# Fitting a helical minibinder to a putative Se/S carrier domain

A surface that mixes greasy side chains with charged ones poses a chemical problem: a binder has to cover the nonpolar parts without leaving charges or hydrogen-bonding groups stranded. Here that surface belongs to a putative Se/S carrier protein-like domain-containing protein from Petrotogaceae, possibly just one domain of it.

Target sequence: MSENLRTTLDLNEVIIITNYELIEAKKLLEKEKIFSKIFPAPKTVLEACSPVLMISNKDEKKVLKVFENNGIFYKTLIIEKNIIWELLKR

Starting binder, a 92-residue minibinder: MSIEEIVEIFARIFLIVLKMILKLVEKGSEEIKKEAEKDERGFINHMKILKRLLKENPKSPEQRRENIEDFRDMFIFYIFEFLEILKKLLKR

Predicted complex (target, then binder):
């Protein structure tokens, strides 16, 4: 099975979402075998004090369809090509 | 010992250290104080989310490694955040 072709370095899109929806979204993406991680919000992207959900922008359409089919609401999407790289370089 | 128990121990130790750092930051600029308070809230929120996810989404052995890595990555991120704050506080 082609389960997960993504790695952490492929995560380049940030989904801003409430904490409750974040947990449900993460569980749902794991069920659908779509790679994602919960990460602290980088200050360059958002000055919020809550974590964000990170995906590969290559999976965006699939993620959004899954969210629509399951009633998951998010606030915004931000594409950040080097966000994980910046976090790992610290 | 379970993964939840290990994580709770590290979280308690980290919060003790964090409380000490916040005490030192009270003597610093308002900007540094505000930054430290945001980082504290962020850590508490992130910790709550990961602990809840661990409880509500019981894991296979493969996914258990992912849980450990998620907690590790969170701790490493916040350790560096607070080291930067200390650096700003002590550096002149």
């Amino acid at each position: 099975m082609s389960e997960n072709l993504r790695t952490t370095l492929d995560l380049n899109e940030v989904i801003i979402i409430t904490n409750y929806e974040l947990i449900e979204a993460k569980k749902l993406l794991e069920k659908e075998k779509i790679f994602s991680k919960i990460f602290p919000a980088p200050k360059t992207v958002l000055e919020a004090c809550s974590p964000v959900l990170m995906i590969s922008n290559k999976d965006e359409k699939k993620v959004l369809k899954v969210f629509e089919n399951n009633g998951i609401f998010y606030k915004t999407l931000i594409i950040e090509k080097n966000i994980i790289w910046e976090l790992l370089k610290r | 010992m379970s993964i939840e128990e290990i994580v709770e121990i590290f979280a308690r130790i980290f919060l003790i250290v964090l409380k000490m750092i916040l005490k030192l930051v009270e003597k610093g600029s308002e900007e540094i104080k505000k930054e430290a308070e945001k980082d504290e809230r962020g850590f508490i929120n992130h910790m709550k989310i990961l602990k809840r996810l661990l409880k509500e989404n019981p894991k296979s052995p493969e996914q258990r490694r992912e849980n450990i890595e998620d907690f590790r990555d969170m701790f490493i991120f916040y350790i560096f955040e607070f080291l930067e704050i200390l650096k700003k506080l002590l550096k002149r």

All structures and outcomes here are computed by a model, not measured. Each variant is made from the current lead, the best design so far, and compared with it. Mutations are always in the binder, and target residues are identified as such.

## Variant 1: H46F

Q: H46, in the binder's second helix, rests against target I38, F39, P40 and P51. How does H46F fare?

A: Predicted affinity is far lower, and the starting design remains the lead. The model cannot place this binder with confidence. Phenylalanine looks suited to such nonpolar neighbors, but it may be too bulky here, and it gives up histidine's hydrogen-bonding groups.

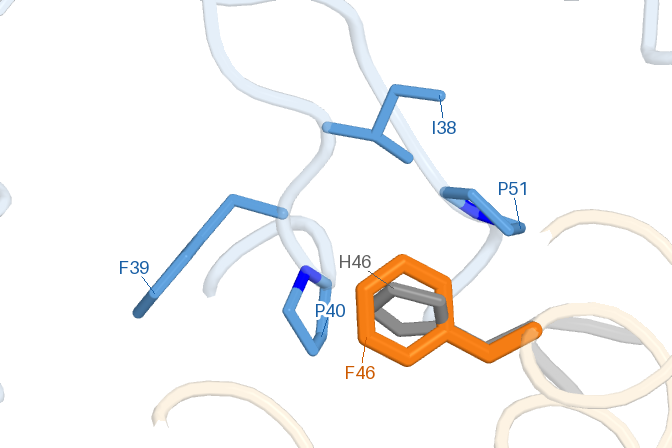
H46F beside target I38, F39, P40 and P51, with the old side chain gray, the new one orange and target residues blue. Each close-up shows one of several predicted models, with close polar atoms joined by dashes; only those that persist from model to model count as bonds in the text.

## Variant 2: K59D

Q: Binder K59, in a loop, forms a salt bridge with target E30. What does K59D do?

A: The modelled interface deteriorates, so the mutation is dropped. D59 finds no lasting partner, while binder N45 loses its hydrogen bond to the target C49 backbone and binder N57 leaves target K27. Reversing the charge probably turns attraction to the target glutamate into repulsion.

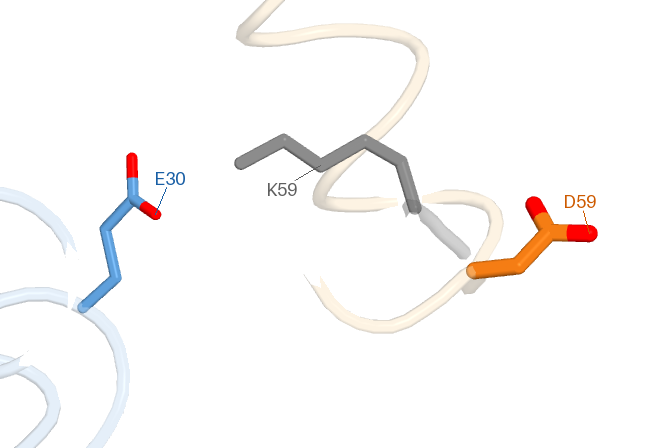
K59D shown with target E30.

## Variant 3: H46N

Q: H46N puts asparagine in place of the histidine lying on target I38, F39, P40 and P51. What follows?

A: It is predicted to boost binding and becomes the current lead. N46 touches only the two prolines, but binder L50 now reaches target I38, binder F77 meets target F39, and binder D73 leans on target K37. A smaller polar residue may let its neighbors settle closer, which would also fit phenylalanine's poor result.

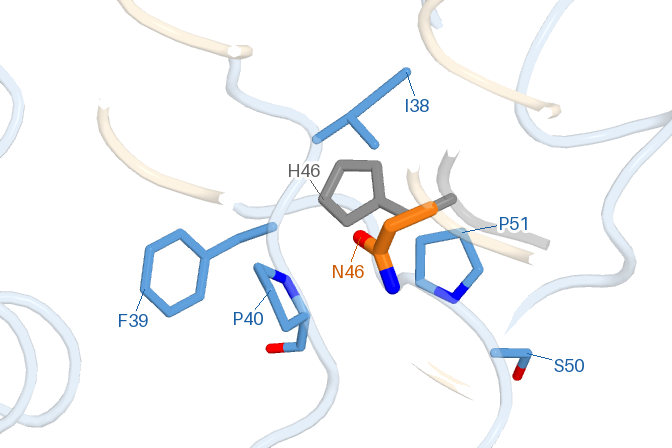
H46N among target I38, F39, P40, S50 and P51.

## Variant 4: N67D+F80N

Q: In the binder's third helix, N67 has no regular target contact and F80 lies against target R90. What is the effect of N67D+F80N?

A: Predicted affinity is higher, and both mutations are carried forward. N80 still touches target R90, while D67 sits near the like charge of target E30, which would ordinarily be unfavorable. These contacts do not explain the gain, and neither mutation can be credited alone.

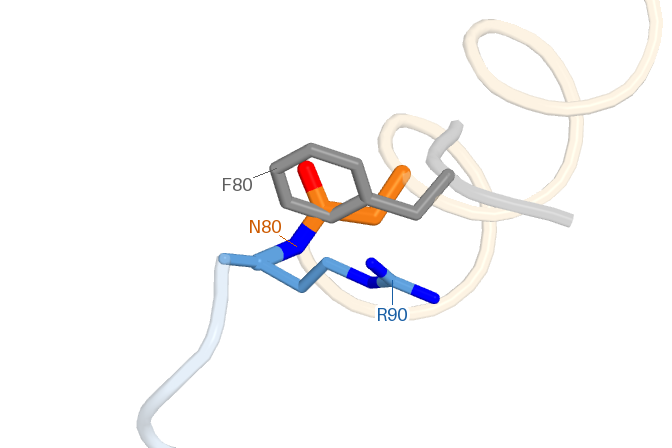
F80N next to target R90.

## Variant 5: E81N

Q: E81, in the third helix, makes a salt bridge with target K43. How does the design respond to E81N?

A: The mutation is predicted to be severely damaging and is discarded. No reliable binding arrangement emerges. Asparagine is shorter and neutral, so the loss of charge pairing is a likely cause.

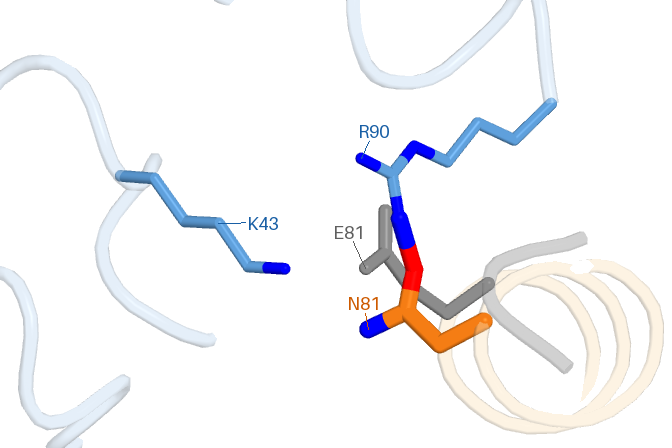
E81N with target K43 and R90.

## Variant 6: L83R

Q: L83, further along that helix, has no consistent contact with the target. What comes of L83R?

A: The modelled interface improves, making this the current lead. R83 forms a hydrogen bond to the backbone of target R90, the last residue of the chain shown. Arginine's length and hydrogen-bond donors probably let it reach a partner unavailable to leucine.

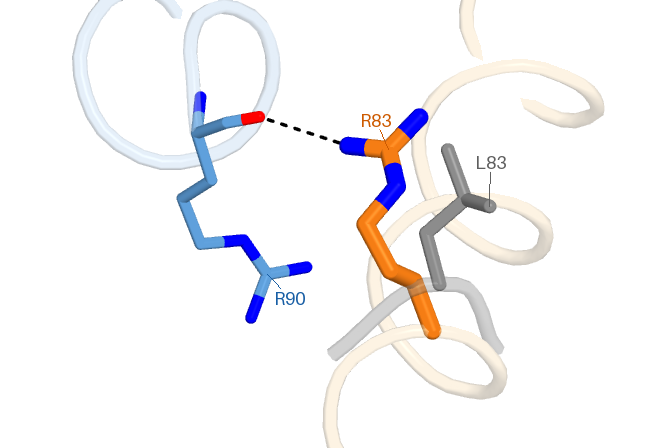
L83R alongside target R90.

## Variant 7: L90E

Q: Binder L90, near the end of the third helix, makes no sustained target contact. How does L90E compare?

A: It is predicted to be harmless but no improvement, so the lead stays. E90 does not engage the target either, and the new charge is probably too distant to matter.

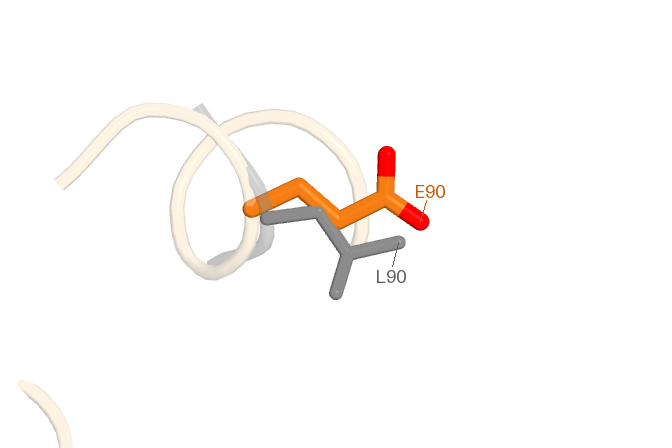
L90E, with no target residue close enough to be drawn.

## Variant 8: N45A

Q: N45, in the second helix, is hydrogen-bonded to the backbone of target C49. What happens with N45A?

A: The mutation is predicted to be tolerated, though it is not adopted. A45 only grazes target C49 and P51, and binder D39 gains a salt bridge with target K43. Either the original hydrogen bond contributes little or the new pairing offsets its loss.

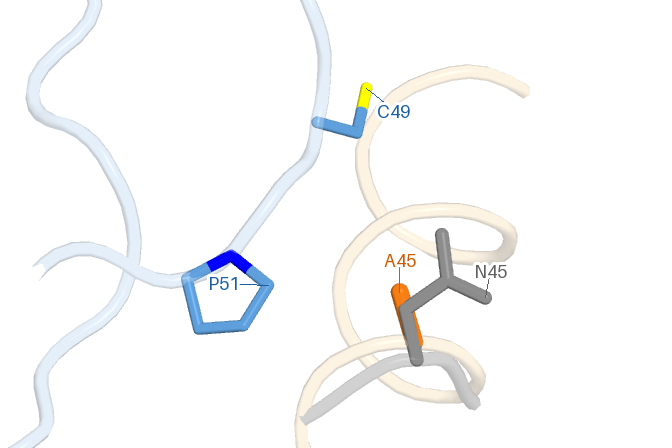
N45A near target C49 and P51.

## Variant 9: E56D+E81N

Q: Loop residue E56 forms a salt bridge with target K27, and E81 now pairs with both target K43 and R90. What does E56D+E81N give?

A: Predicted affinity is lower, and neither mutation is kept. D56 preserves its salt bridge, whereas N81 has no stable partner. Binder D73 gains contact with target F39, but hydrogen bonds from binder F77 to target R90 and binder N80 to target L87 disappear. Given variant 5, E81N is the likelier cause.

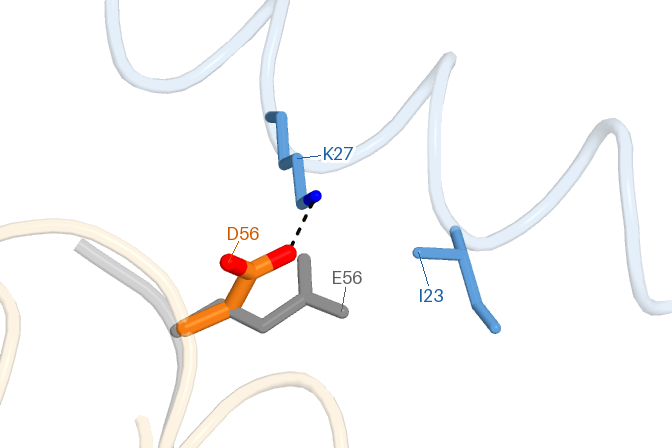
E56D with target I23 and K27.

## Variant 10: N57Y

Q: N57, in the same loop, just brushes target K27. What is the result of N57Y?

A: Predicted affinity is essentially unchanged, and the lead stands. Y57 lies against target K27 and E30 and hydrogen-bonds to the latter. Added contacts with flexible, charged side chains at the rim may be worth little.

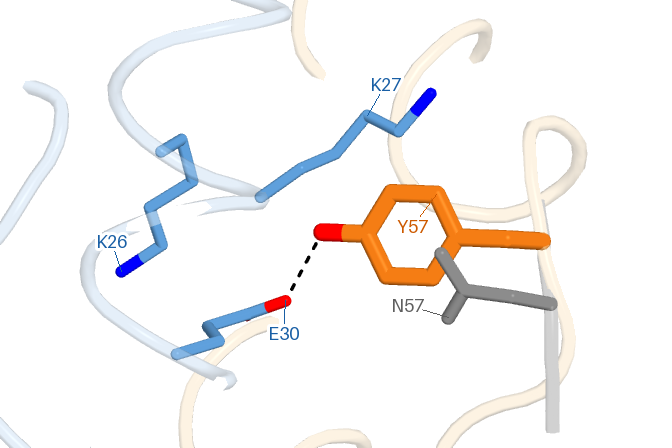
N57Y beside target K26, K27 and E30.

## Variant 11: D73I

Q: D73, in the third helix, touches target K37 and L88 and forms a salt bridge with that lysine. How does D73I perform?

A: The modelled interface deteriorates sharply, and the mutation is rejected. I73 touches target K37 and F39, and binder E66 and E69 also pick up contacts with the lysine. However, the salt bridge is gone, along with hydrogen bonds from binder D70, F77 and N80 to target I38, R90 and L88, respectively. The aspartate may hold this whole helix in register.

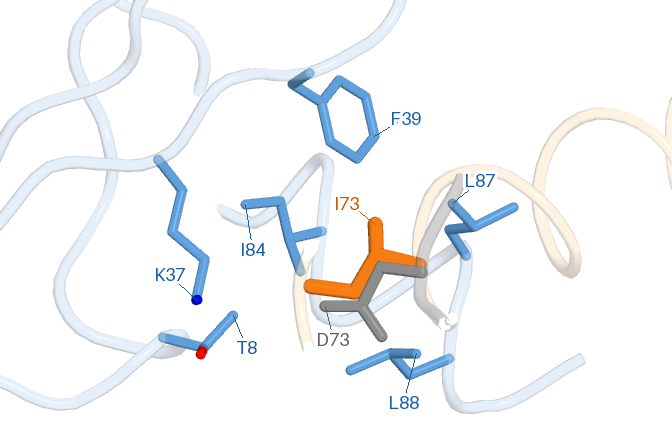
D73I amid target T8, K37, F39, I84, L87 and L88.

## Variant 12: Q63K

Q: Q63, early in the third helix, rests on target E30 and hydrogen-bonds to its backbone. What does Q63K bring?

A: It is predicted to be harmless, without displacing the lead. Despite its complementary charge, K63 makes no lasting target contact. Binder N57 gains a hydrogen bond to target E30, perhaps making up the difference.

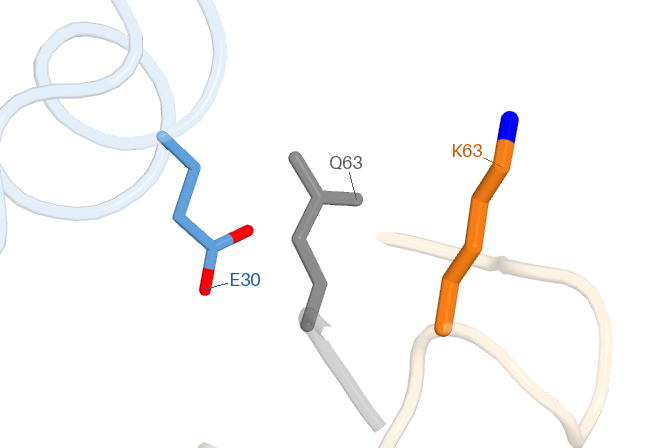
Q63K shown with target E30.

## Variant 13: Y78F

Q: Y78, in the third helix, sits against target P40. What follows when Y78F removes its hydroxyl?

A: This is predicted to diminish binding greatly, so tyrosine stays. F78 no longer holds onto the target. Binder R41 and N45 lose their contacts with target C49, and binder D70 loses its hydrogen bond to target I38. Such scattered losses suggest a shifted binder, though the contacts do not reveal why the hydroxyl matters.

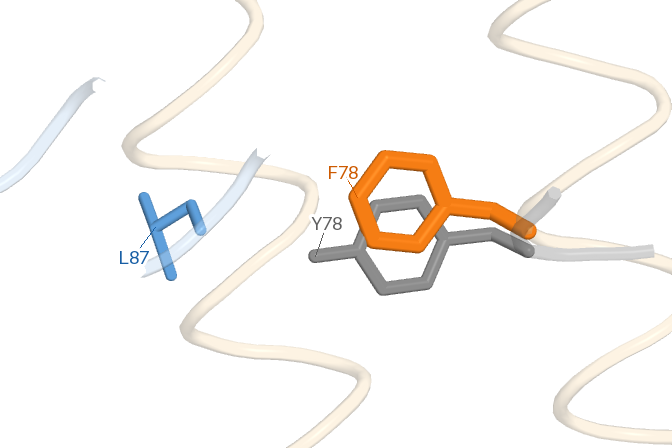
Y78F with target L87, the old binder laid onto the new pose.

## Variant 14: A11G+E56D

Q: A11, in the first helix, has no regular target contact, while E56 pairs with target K27. How does A11G+E56D turn out?

A: The pair is predicted to be tolerated, with no gain, and is left behind. Neither G11 nor D56 keeps in contact with the target. The salt bridge to target K27 therefore seems dispensable.

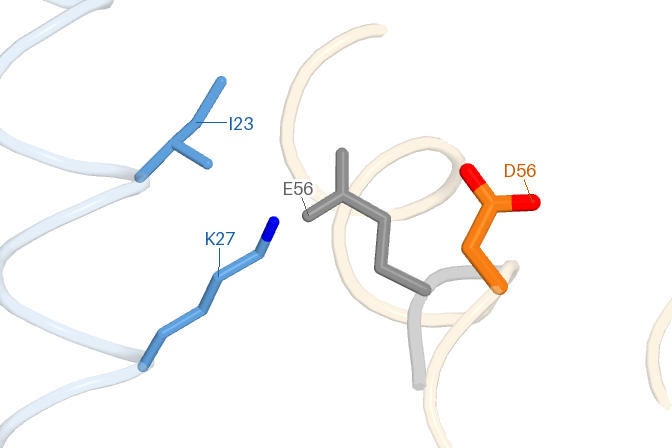
E56D near target I23 and K27.

## Variant 15: M74W+I76M

Q: In the third helix, M74 lightly touches target P40 and I76 rests on target L88. What is the effect of M74W+I76M?

A: Predicted affinity is much lower, and both mutations are dropped. W74 covers target I38, F39, P40 and P51 and hydrogen-bonds to the I38 backbone, while M76 only skims target L88. Despite some other new contacts, binder L50, L53 and K59 lose target I38, K26 and E30, respectively. Tryptophan may wedge the second helix away, but the two mutations' effects cannot be separated.

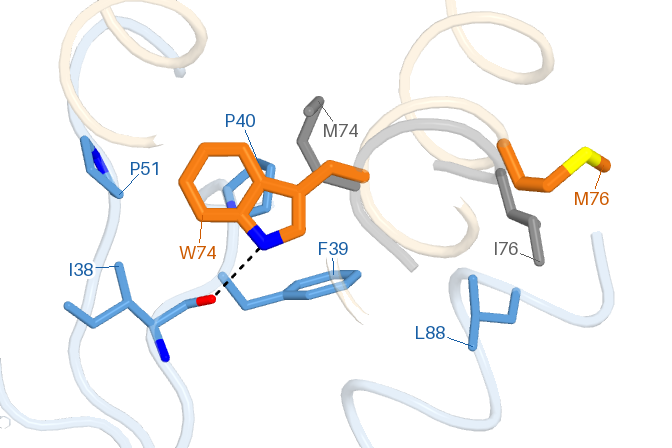
M74W+I76M with target I38, F39, P40, P51 and L88.

## Variant 16: K51R

Q: Binder K51, in the second helix, has no persistent partner on the target. What does K51R do?

A: The modelled interface is about as good as before, and the lead is retained. R51 also stays clear of the target, so exchanging one positive residue for another presumably changes little.

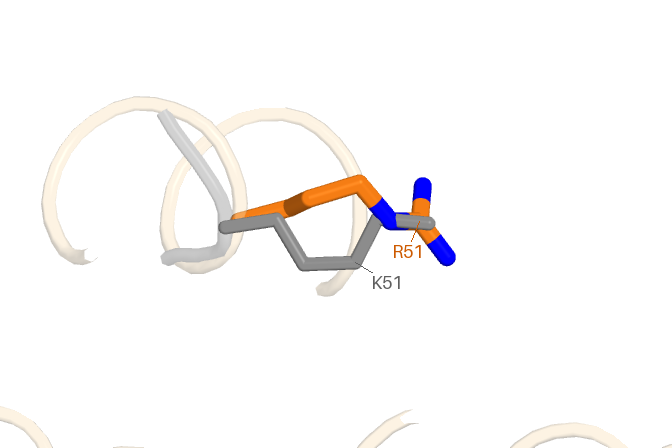
K51R, with no target residue near enough to be drawn.

## Variant 17: E81N

Q: In the current lead, which carries R83, E81 forms salt bridges with target K43 and R90. How does E81N alone fare in this setting?

A: It is predicted to be harmful, though less so than in variant 5, and glutamate stays. N81 hydrogen-bonds to target R90, but both salt bridges vanish, as does the backbone hydrogen bond from binder F77 to that arginine. A neutral hydrogen bond apparently cannot replace the charge pairing.

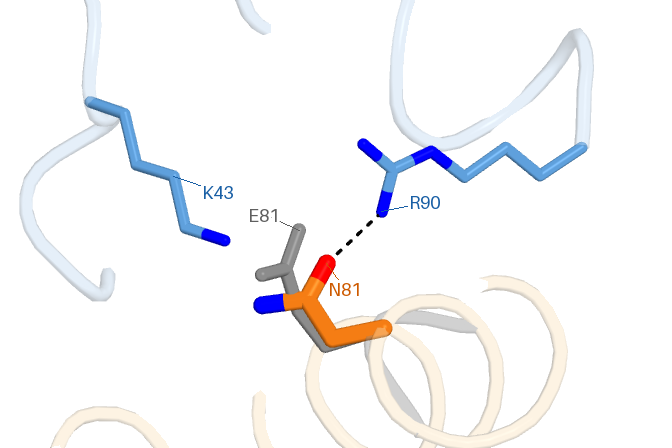
E81N beside target K43 and R90.

## Variant 18: E56D

Q: E56 forms the loop's salt bridge with target K27. What comes of E56D on its own?

A: Predicted affinity holds about level, so the lead is unchanged. D56 touches target K27 and retains the salt bridge, probably because the flexible lysine can meet a shorter acid. This supports E81N as the source of the decline in variant 9.

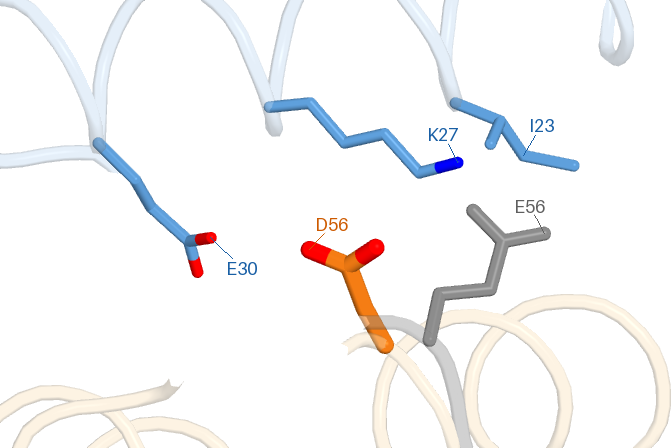
E56D with target I23, K27 and E30.

## Variant 19: V7F+D73I

Q: V7, in the first helix, makes no regular target contact, while D73 touches target L88 and pairs with target K37. How does V7F+D73I compare?

A: The combination is predicted to be highly damaging and is not kept. F7 stays off the target, and I73 touches only target F39. Binder E69 takes up a salt bridge with target K37, yet binder D70 and F77 again lose their hydrogen bonds, and binder E66 leaves target F35. D73I alone caused a similarly large drop, so it is probably responsible.

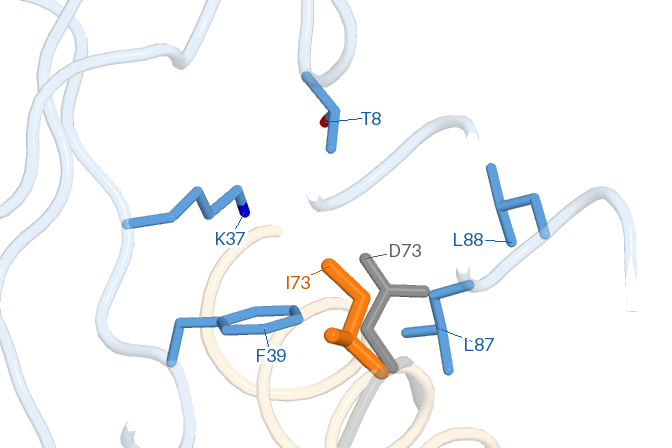
D73I among target T8, K37, F39, L87 and L88.

## The best design

The overall best is variant 6, which carries H46N+N67D+F80N+L83R. Its predicted affinity is far higher than that of the starting design, and its interface is modelled with confidence.

Final sequence: MSIEEIVEIFARIFLIVLKMILKLVEKGSEEIKKEAEKDERGFINNMKILKRLLKENPKSPEQRREDIEDFRDMFIFYINEFREILKKLLKR

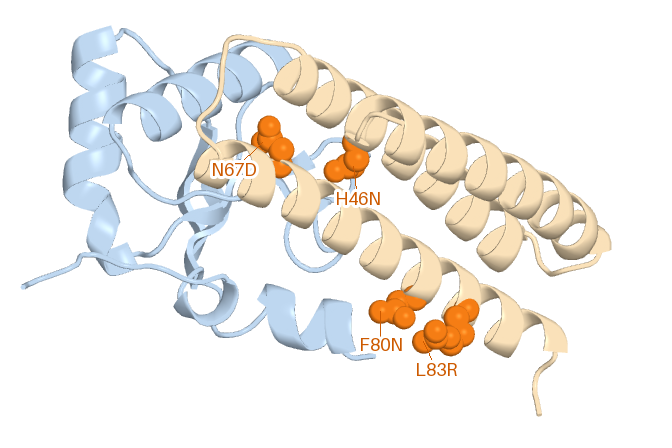
The whole final complex, with the target pale blue, the binder pale orange and side chains that differ from the start as orange spheres.

## What this target wants from a binder

At the nonpolar patch formed by target I38, F39, P40 and P51, the predictions favor fit over bulk. Binder position 46 does best with a small, polar asparagine, while binder I49, L50, L53, F77 and Y78 supply nonpolar cover. Y78 should keep its hydroxyl. Phenylalanine at 46 and the M74W+I76M pair are best avoided.

Around that patch, the predictions favor complementary charges: binder D73 for target K37, binder E81 for target K43 and R90, and binder K59 for target E30. Isoleucine at 73, asparagine at 81 and aspartate at 59 each lower predicted affinity, and contacts elsewhere are often lost with them.

At the end of the target chain, they favor a long hydrogen-bond donor, binder R83. Binder N80 also bonds to the target backbone there in the best design, although its benefit was seen only together with D67.

Binder positions 45, 51, 56, 57, 63 and 90 accept the substitutions tried with little predicted change. Extra contacts alone are a poor guide: the predictions favor side chains that add an interaction while leaving the central fit and the main salt bridges intact.